The nanobody in this study covers a patch on a helix-turn-helix protein from Paenibacillaceae, where parts of three helices and their adjoining loops bring together aliphatic, aromatic and polar side chains. All structures and binding effects described here are computational predictions, with no experimental measurement behind them.

Target sequence: MKKWDDFINEMEPERRKEAQIIQAKARMVSELIHIRETLGWTQQQLADAAGMKQPAIARFEGGTTAPSIETIIRIALALNVQIRFVGSTAGLEEAASFEEEVFV

Starting nanobody: QVQLVESGGGLVQAGGTLKLSCAASGSTSSIFSMAWYRQAPGKQRELVASILSNGITVYADSVKGRFTISKDNAENTLYLRMNSLKPEDTAVYYCKATIMRGGESYDYWGQGTQVTVSS

Predicted starting complex, target first:
């Protein structure tokens, strides 16, 4: 059986883009779940903090549908998390260290 | 690191009030969240209340409306005001601080303070 990456790369360009979007959203969801668990919060507690119903958090974390960017942002805000866009240039790892120095 | 020292526990009658304190020292500027947990004999440690560095708070259902978490940033001290105490609130209460650095999280715990509520 082919690896997932091989399957993605063999897709038509339009399907590859859609799959990449779904994959990126899944990674964001996974990170936000990790933060909720680190805080020791239940899904109900996150729902309350985000102004959402608990079934909506359950659907968000369960991955049955790709969430809207608005939903991702709402949950990130409730967890006091910033969403940062990082380019793929060679200087980004050093830029992250540099940003830490500037803001200290 | 972060060192946490709890105080304010004791014996109180049902319906009474207590105020717990948790003094944080050390590298406190990086604290992402602080929380109170409790552990009754024979039970697992459970979250009572949590507060994020931006002031967002979360409470266990069993304490909503009775307990208030707050933080004094100038004194780096976490508080839990406990009103309308019930025998079910009897437990050792622990302070926790969470630091997030470089995408990793680090938890620090106090030694705990005993709260006993008599009927």

Both chains are numbered sequentially, without an antibody numbering scheme. Mutations are always in the nanobody, and the residues they contact belong to the target. The starting design cannot be placed reliably on the target.

## Round 1: S50P

S50, in CDR2, has no assignable contacts yet. With proline there, predicted affinity decreases. The pose stays uncertain, so contacts offer no explanation, although proline may strain the local backbone.

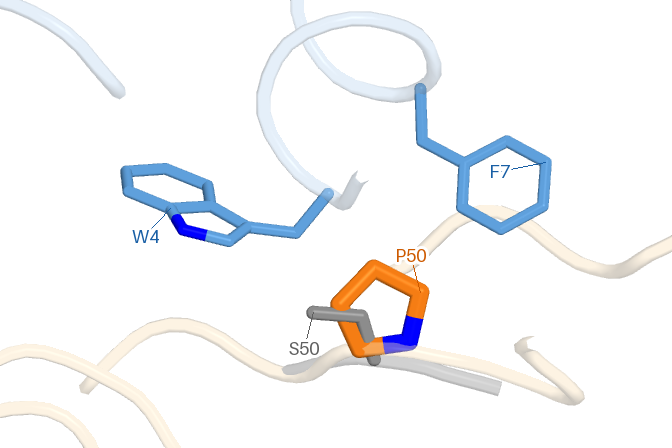
S50P near target W4 and F7, with the old binder laid onto the new pose; close-ups show old side chains gray, new ones orange and target residues blue. Throughout, dashed lines are the polar contacts of just the one model drawn; the text counts only contacts that most of the models share.

## Round 2: I99T

Threonine replaces I99 in CDR3, whose partners are likewise unknown. The score is essentially unchanged. The smaller, more polar side chain leaves the complex unresolved.

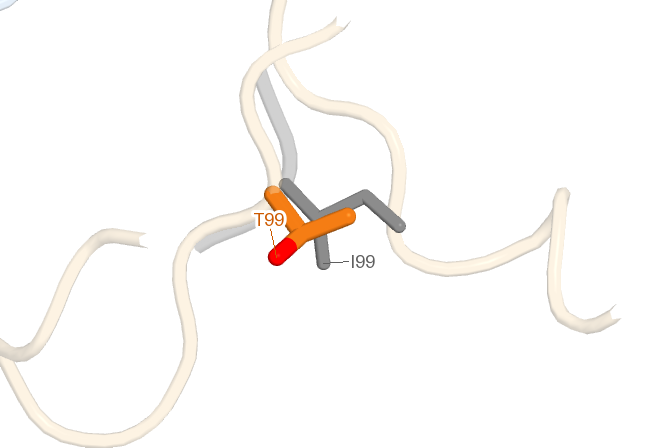
I99T, with no target residue close enough to draw.

## Round 3: N54S

This mutation shortens N54, a polar CDR2 residue without established contacts. It is expected to hurt, but no dependable pose emerges to show why.

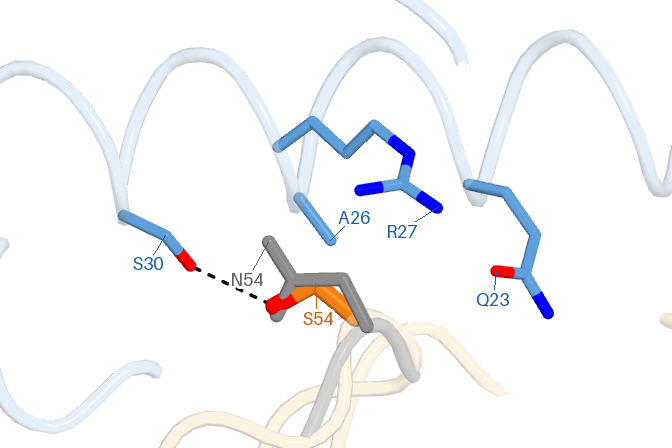
N54S near target Q23, A26, R27 and S30, with the old binder laid onto the new pose.

## Round 4: D107N

D107 in CDR3, also without known partners, trades its carboxylate for an amide. The modelled interface improves greatly, and this becomes the best design so far. A credible pose appears, with N107 grazing T38. So light a contact hardly explains the gain; removing a negative charge near an acidic target may matter more.

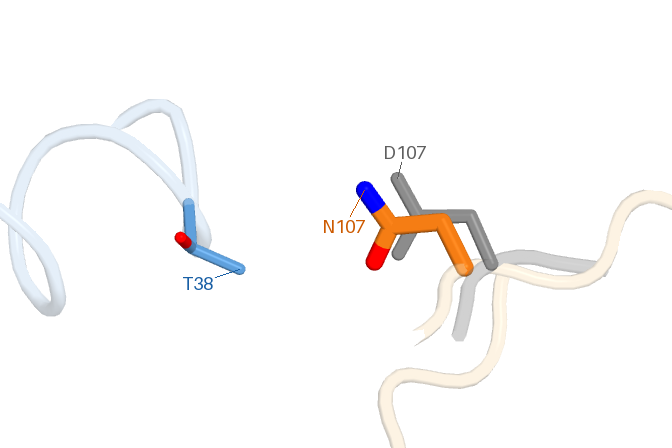
D107N beside target T38.

## Round 5: F32L

F32 in CDR1 rests against L39 and N80. With leucine in its place, the nanobody is predicted to bind much more weakly. The pose becomes unreliable, suggesting that hydrophobicity cannot substitute for the flat ring.

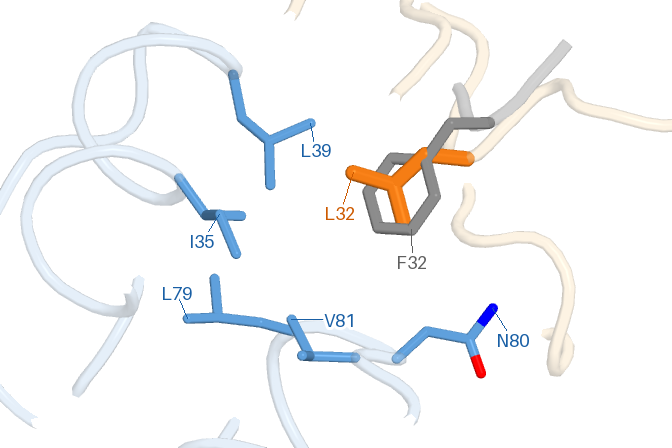
F32L with target I35, L39, L79, N80 and V81.

## Round 6: T98I, M100L and N107D

Three CDR3 residues change: T98 and N107, which brush T38, and M100, which lies against I35 and T38. The variant is far inferior by the score and has no settled pose. Restoring D107 could suffice to explain this, but the effects are not separated.

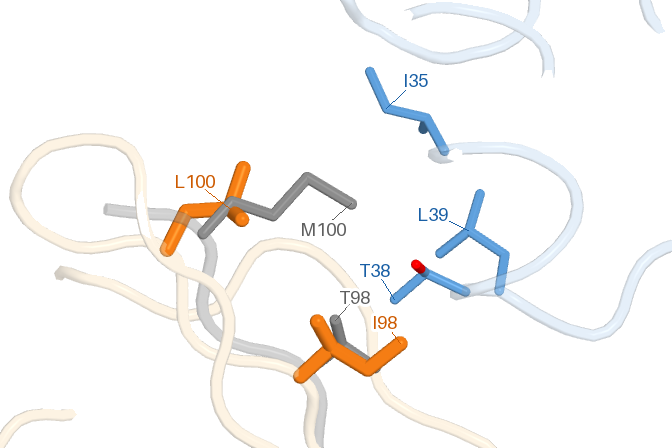
M100L and T98I near target I35, T38 and L39, with the variant laid onto the earlier pose.

## Round 7: S33F

S33 in CDR1, in slight contact with L39, becomes phenylalanine. Predicted affinity decreases sharply. The nanobody can no longer be placed, perhaps because the ring needs more room than this position offers.

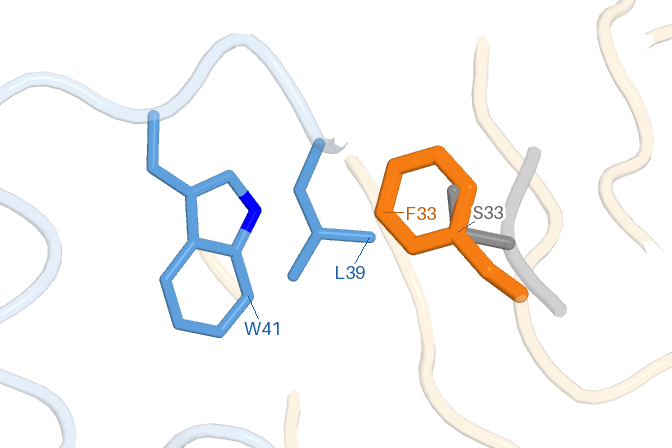
S33F beside target L39 and W41.

## Round 8: F32Y, N54T and V58H

F32 contacts L39 and N80; in CDR2, N54 touches and hydrogen-bonds to N80, while V58 sits against W41 and Q45. Changing all three is expected to hurt. The nanobody moves: Y32 meets I22, K25, A26, G63, A66 and P67, T54 contacts A26 and R27 and hydrogen-bonds to S30, and H58 touches G62. This alternative surface apparently compensates poorly, though no single mutation can be blamed.

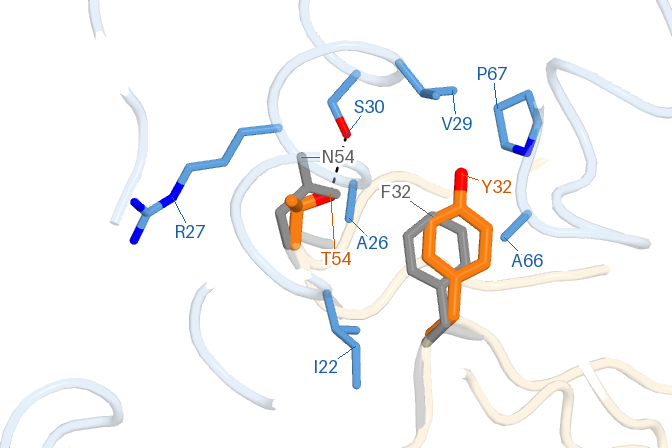
F32Y and N54T among target I22, A26, R27, V29, S30, A66 and P67, with the old binder laid onto the new pose.

## Round 9: F32M

Methionine replaces the F32 ring that lies against L39 and N80. The modelled interface deteriorates severely, leaving no dependable pose. A flexible chain seems unable to reproduce the ring's rigid face.

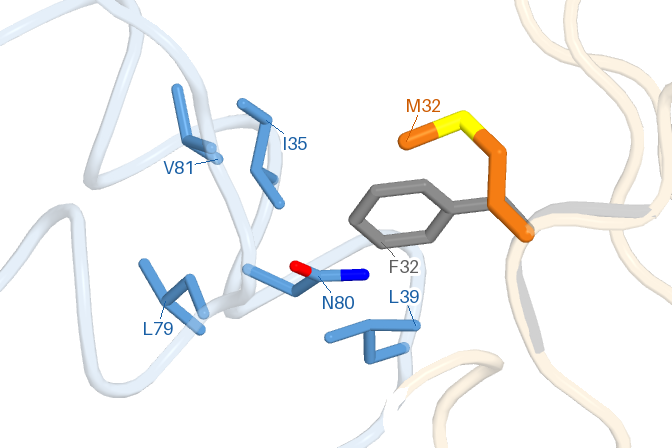
F32M near target I35, L39, L79, N80 and V81, with the variant laid onto the earlier pose.

## Round 10: F32A

The same residue, with its contacts to L39 and N80, is cut back to alanine. Much weaker binding is predicted. The placement is again uncertain, plausibly because a methyl group leaves that surface uncovered.

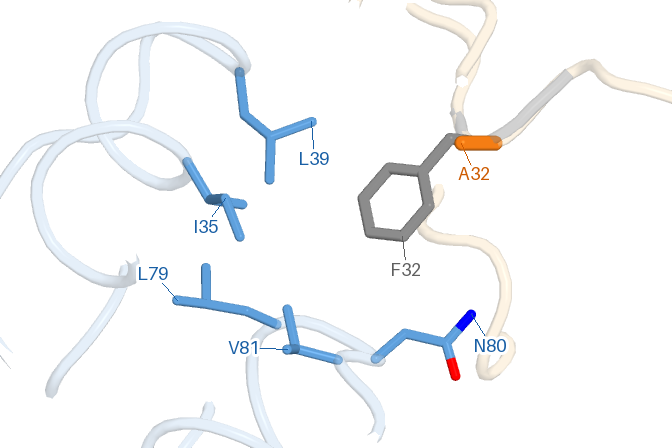
F32A near target I35, L39, L79, N80 and V81, with the variant laid onto the earlier pose.

## Round 11: L52T

L52 in CDR2 nestles among L39, W41 and L79. Threonine here is inferior by the score. It touches W41 and N80 but loses both leucines, so it probably fills this hydrophobic patch less well.

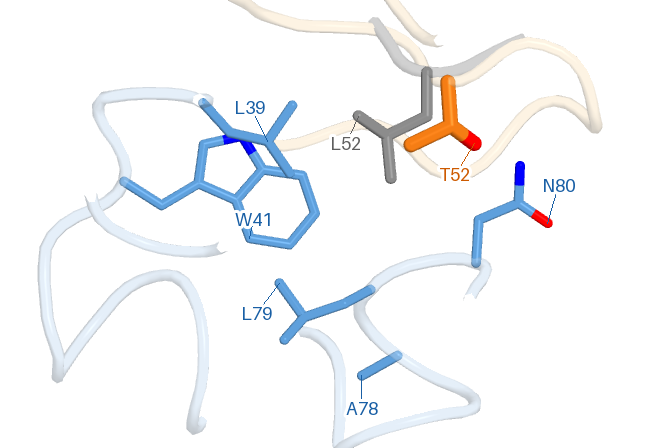
L52T with target L39, W41, A78, L79 and N80.

## Round 12: M100F

Phenylalanine replaces M100, which lies along I35 and T38. Predicted affinity falls steeply. No reliable pose remains; a rigid ring may conform to the helix less readily than methionine.

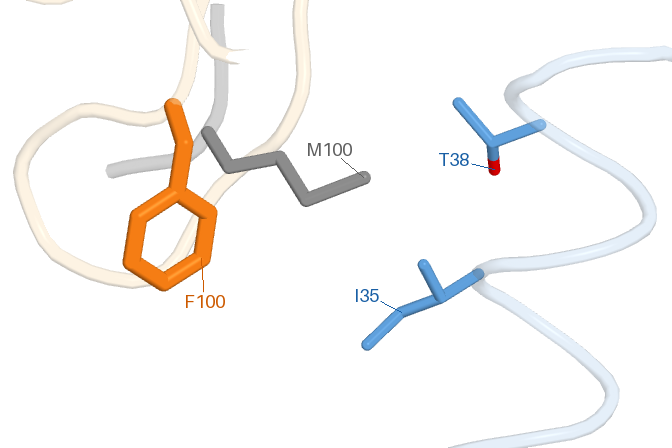
M100F near target I35 and T38, with the variant laid onto the earlier pose.

## Round 13: S53N

S53 in CDR2, which hydrogen-bonds to N80, becomes asparagine. Predicted affinity holds about steady, and the mutation is not retained. N53 also bonds to N80, suggesting that either small polar group serves.

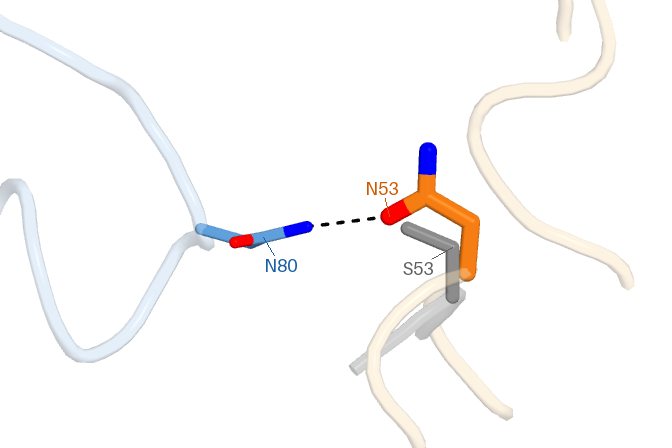
S53N beside target N80.

## Round 14: T98Q

T98, lightly touching T38, is exchanged for the longer glutamine. This is expected to hurt greatly. The pose loses its definition, which that faint contact does not explain; threonine may help shape CDR3.

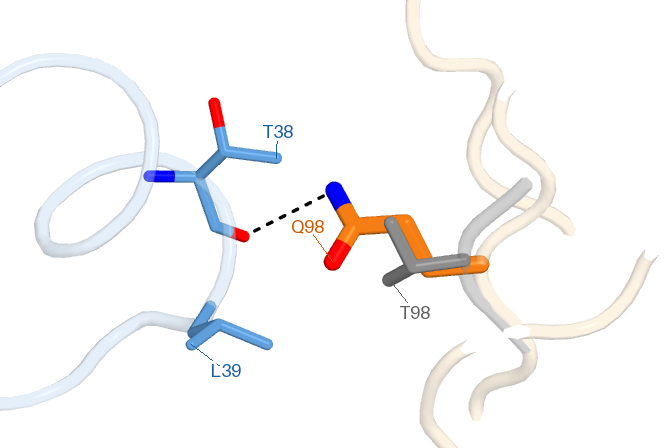
T98Q near target T38 and L39.

## Round 15: F32L, S50M and Y59H

F32 contacts L39 and N80; in CDR2, S50 touches and hydrogen-bonds to W41, and the backbone of Y59 bonds to Q45. With all three replaced, the modelled interface deteriorates drastically and the pose is unresolved. F32L did as much alone, so the other mutations cannot be judged.

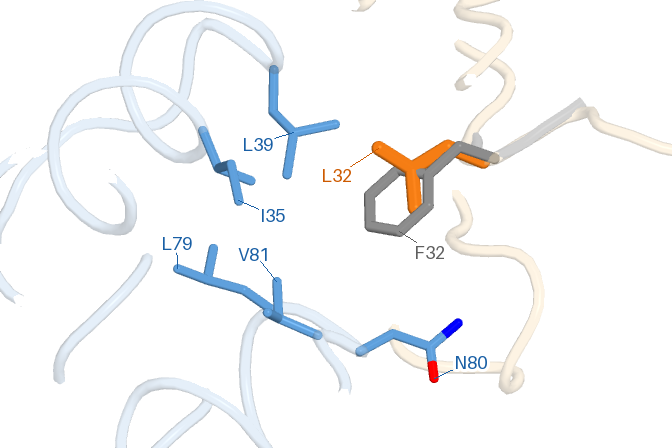
F32L near target I35, L39, L79, N80 and V81, with the variant laid onto the earlier pose.

## Round 16: S105H

S105 in CDR3 only skims H34 and T38. With histidine there, the nanobody is predicted to bind more tightly, and the mutation joins D107N in the best design so far. H105 hydrogen-bonds to H34 and T38 and lies against both, as well as I35. Imidazole likely suits this partly polar helix face by combining reach, a flat surface and bonding nitrogens.

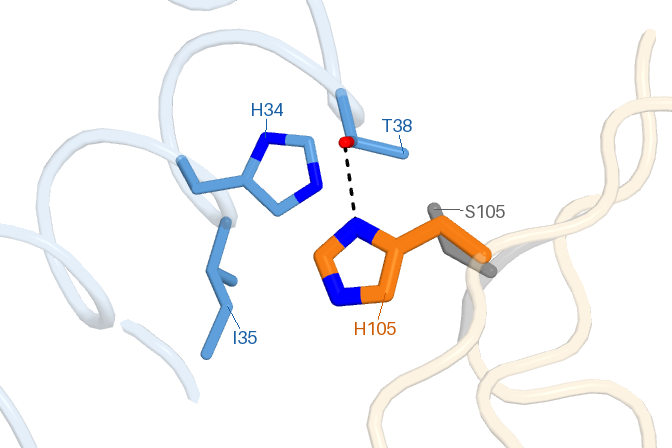
S105H with target H34, I35 and T38.

## Round 17: M100F

Phenylalanine again replaces M100, which in the H105 background contacts I35, T38 and L39. Predicted affinity decreases. F100 keeps I35 and T38 but loses L39, consistent with a poorer fit to the helix. The pose survives this time, possibly steadied by H105.

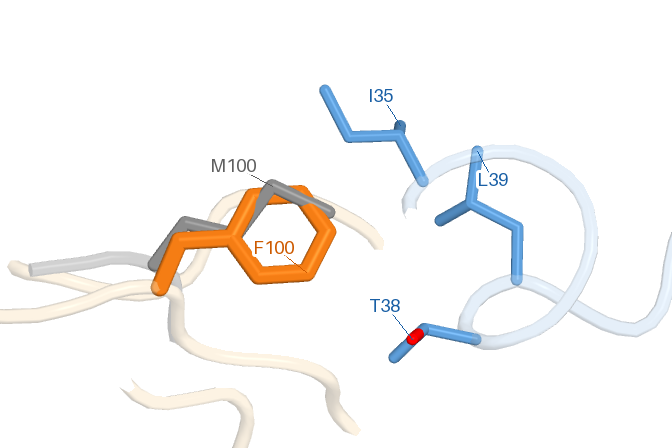
M100F with target I35, T38 and L39.

## Round 18: F32H, I56T and E104L

F32 rests against L39 and N80, I56 in CDR2 contacts A78, and E104 in CDR3 has no persistent partner. The triple mutant is superior by the score and becomes the best design so far. H32 keeps L39 and hydrogen-bonds to the backbone of L79 and N80. T56 only brushes W41 and A78, L104 has no lasting contact, and the nanobody's L52 gains N80. A ring with added hydrogen bonds could explain the gain, as could the loss of another negative charge; neither is isolated.

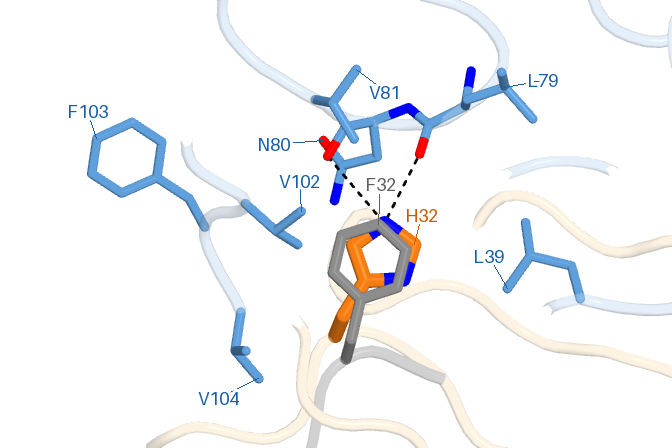
F32H with target L39, L79, N80, V81, V102, F103 and V104.

## Round 19: S50P, L52Y and Y59W

S50 touches and bonds to W41, L52 contacts L39, W41, L79 and N80, and the Y59 backbone bonds to Q45. Mutating them together is predicted to weaken binding greatly. No trustworthy pose remains. Losing the serine hydroxyl or crowding the leucine's patch could contribute, but individual effects are unknown.

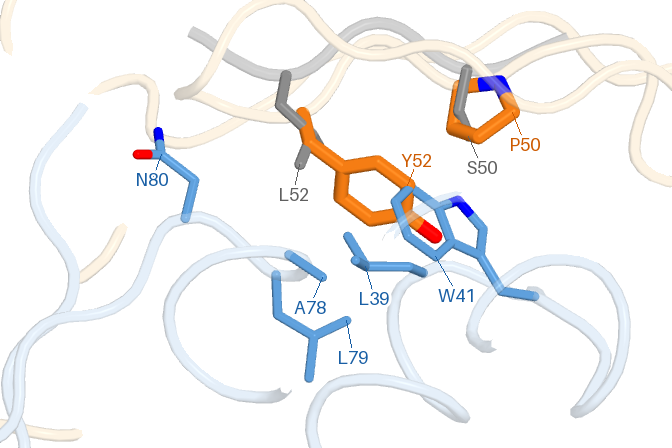
L52Y and S50P near target L39, W41, A78, L79 and N80, with the variant laid onto the earlier pose.

## The resulting design

The best design overall comes from round 18 and carries F32H, I56T, E104L, S105H and D107N. It is far superior to the start by the score, with moderate confidence in its predicted interface.

Final nanobody: QVQLVESGGGLVQAGGTLKLSCAASGSTSSIHSMAWYRQAPGKQRELVASILSNGTTVYADSVKGRFTISKDNAENTLYLRMNSLKPEDTAVYYCKATIMRGGLHYNYWGQGTQVTVSS

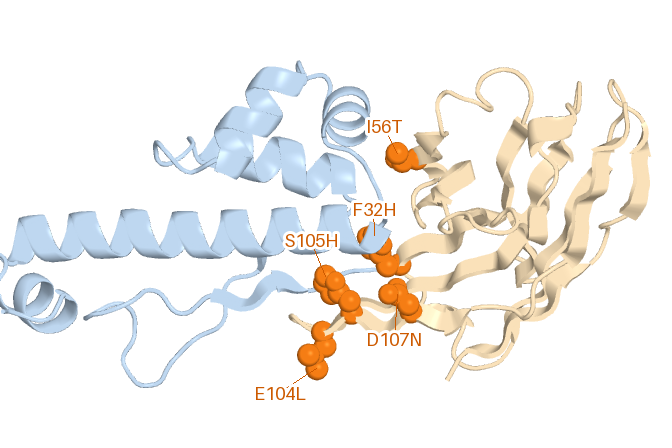
The final complex, with the target pale blue, the binder pale orange and side chains that differ from the start as orange spheres.

## What the target wants

The predictions favor covering the hydrophobic patch at target L39, W41 and L79 and surrounding it with hydrogen bonds. On the nanobody, this means leucine at 52 and a flat ring at 32, where histidine can also bond to the target backbone. Along the target helix from H34 to L39, flexible M100 and polar, aromatic H105 are preferred.

Small polar nanobody residues line the patch: S50 bonds to target W41, and N54 and either serine or asparagine at 53 bond to target N80. Nanobody V58 covers W41 and Q45, with the Y59 backbone bonding to Q45. Framework Y37 and CDR3 K96, neither tested by mutation, bond to the target backbone at L39 and T38, respectively.

The predictions also favor neutral asparagine over aspartate at nanobody position 107. They argue against aliphatic replacements at 32, phenylalanine at 33 or 100, proline at 50, threonine at 52, serine at 54 and glutamine at 98.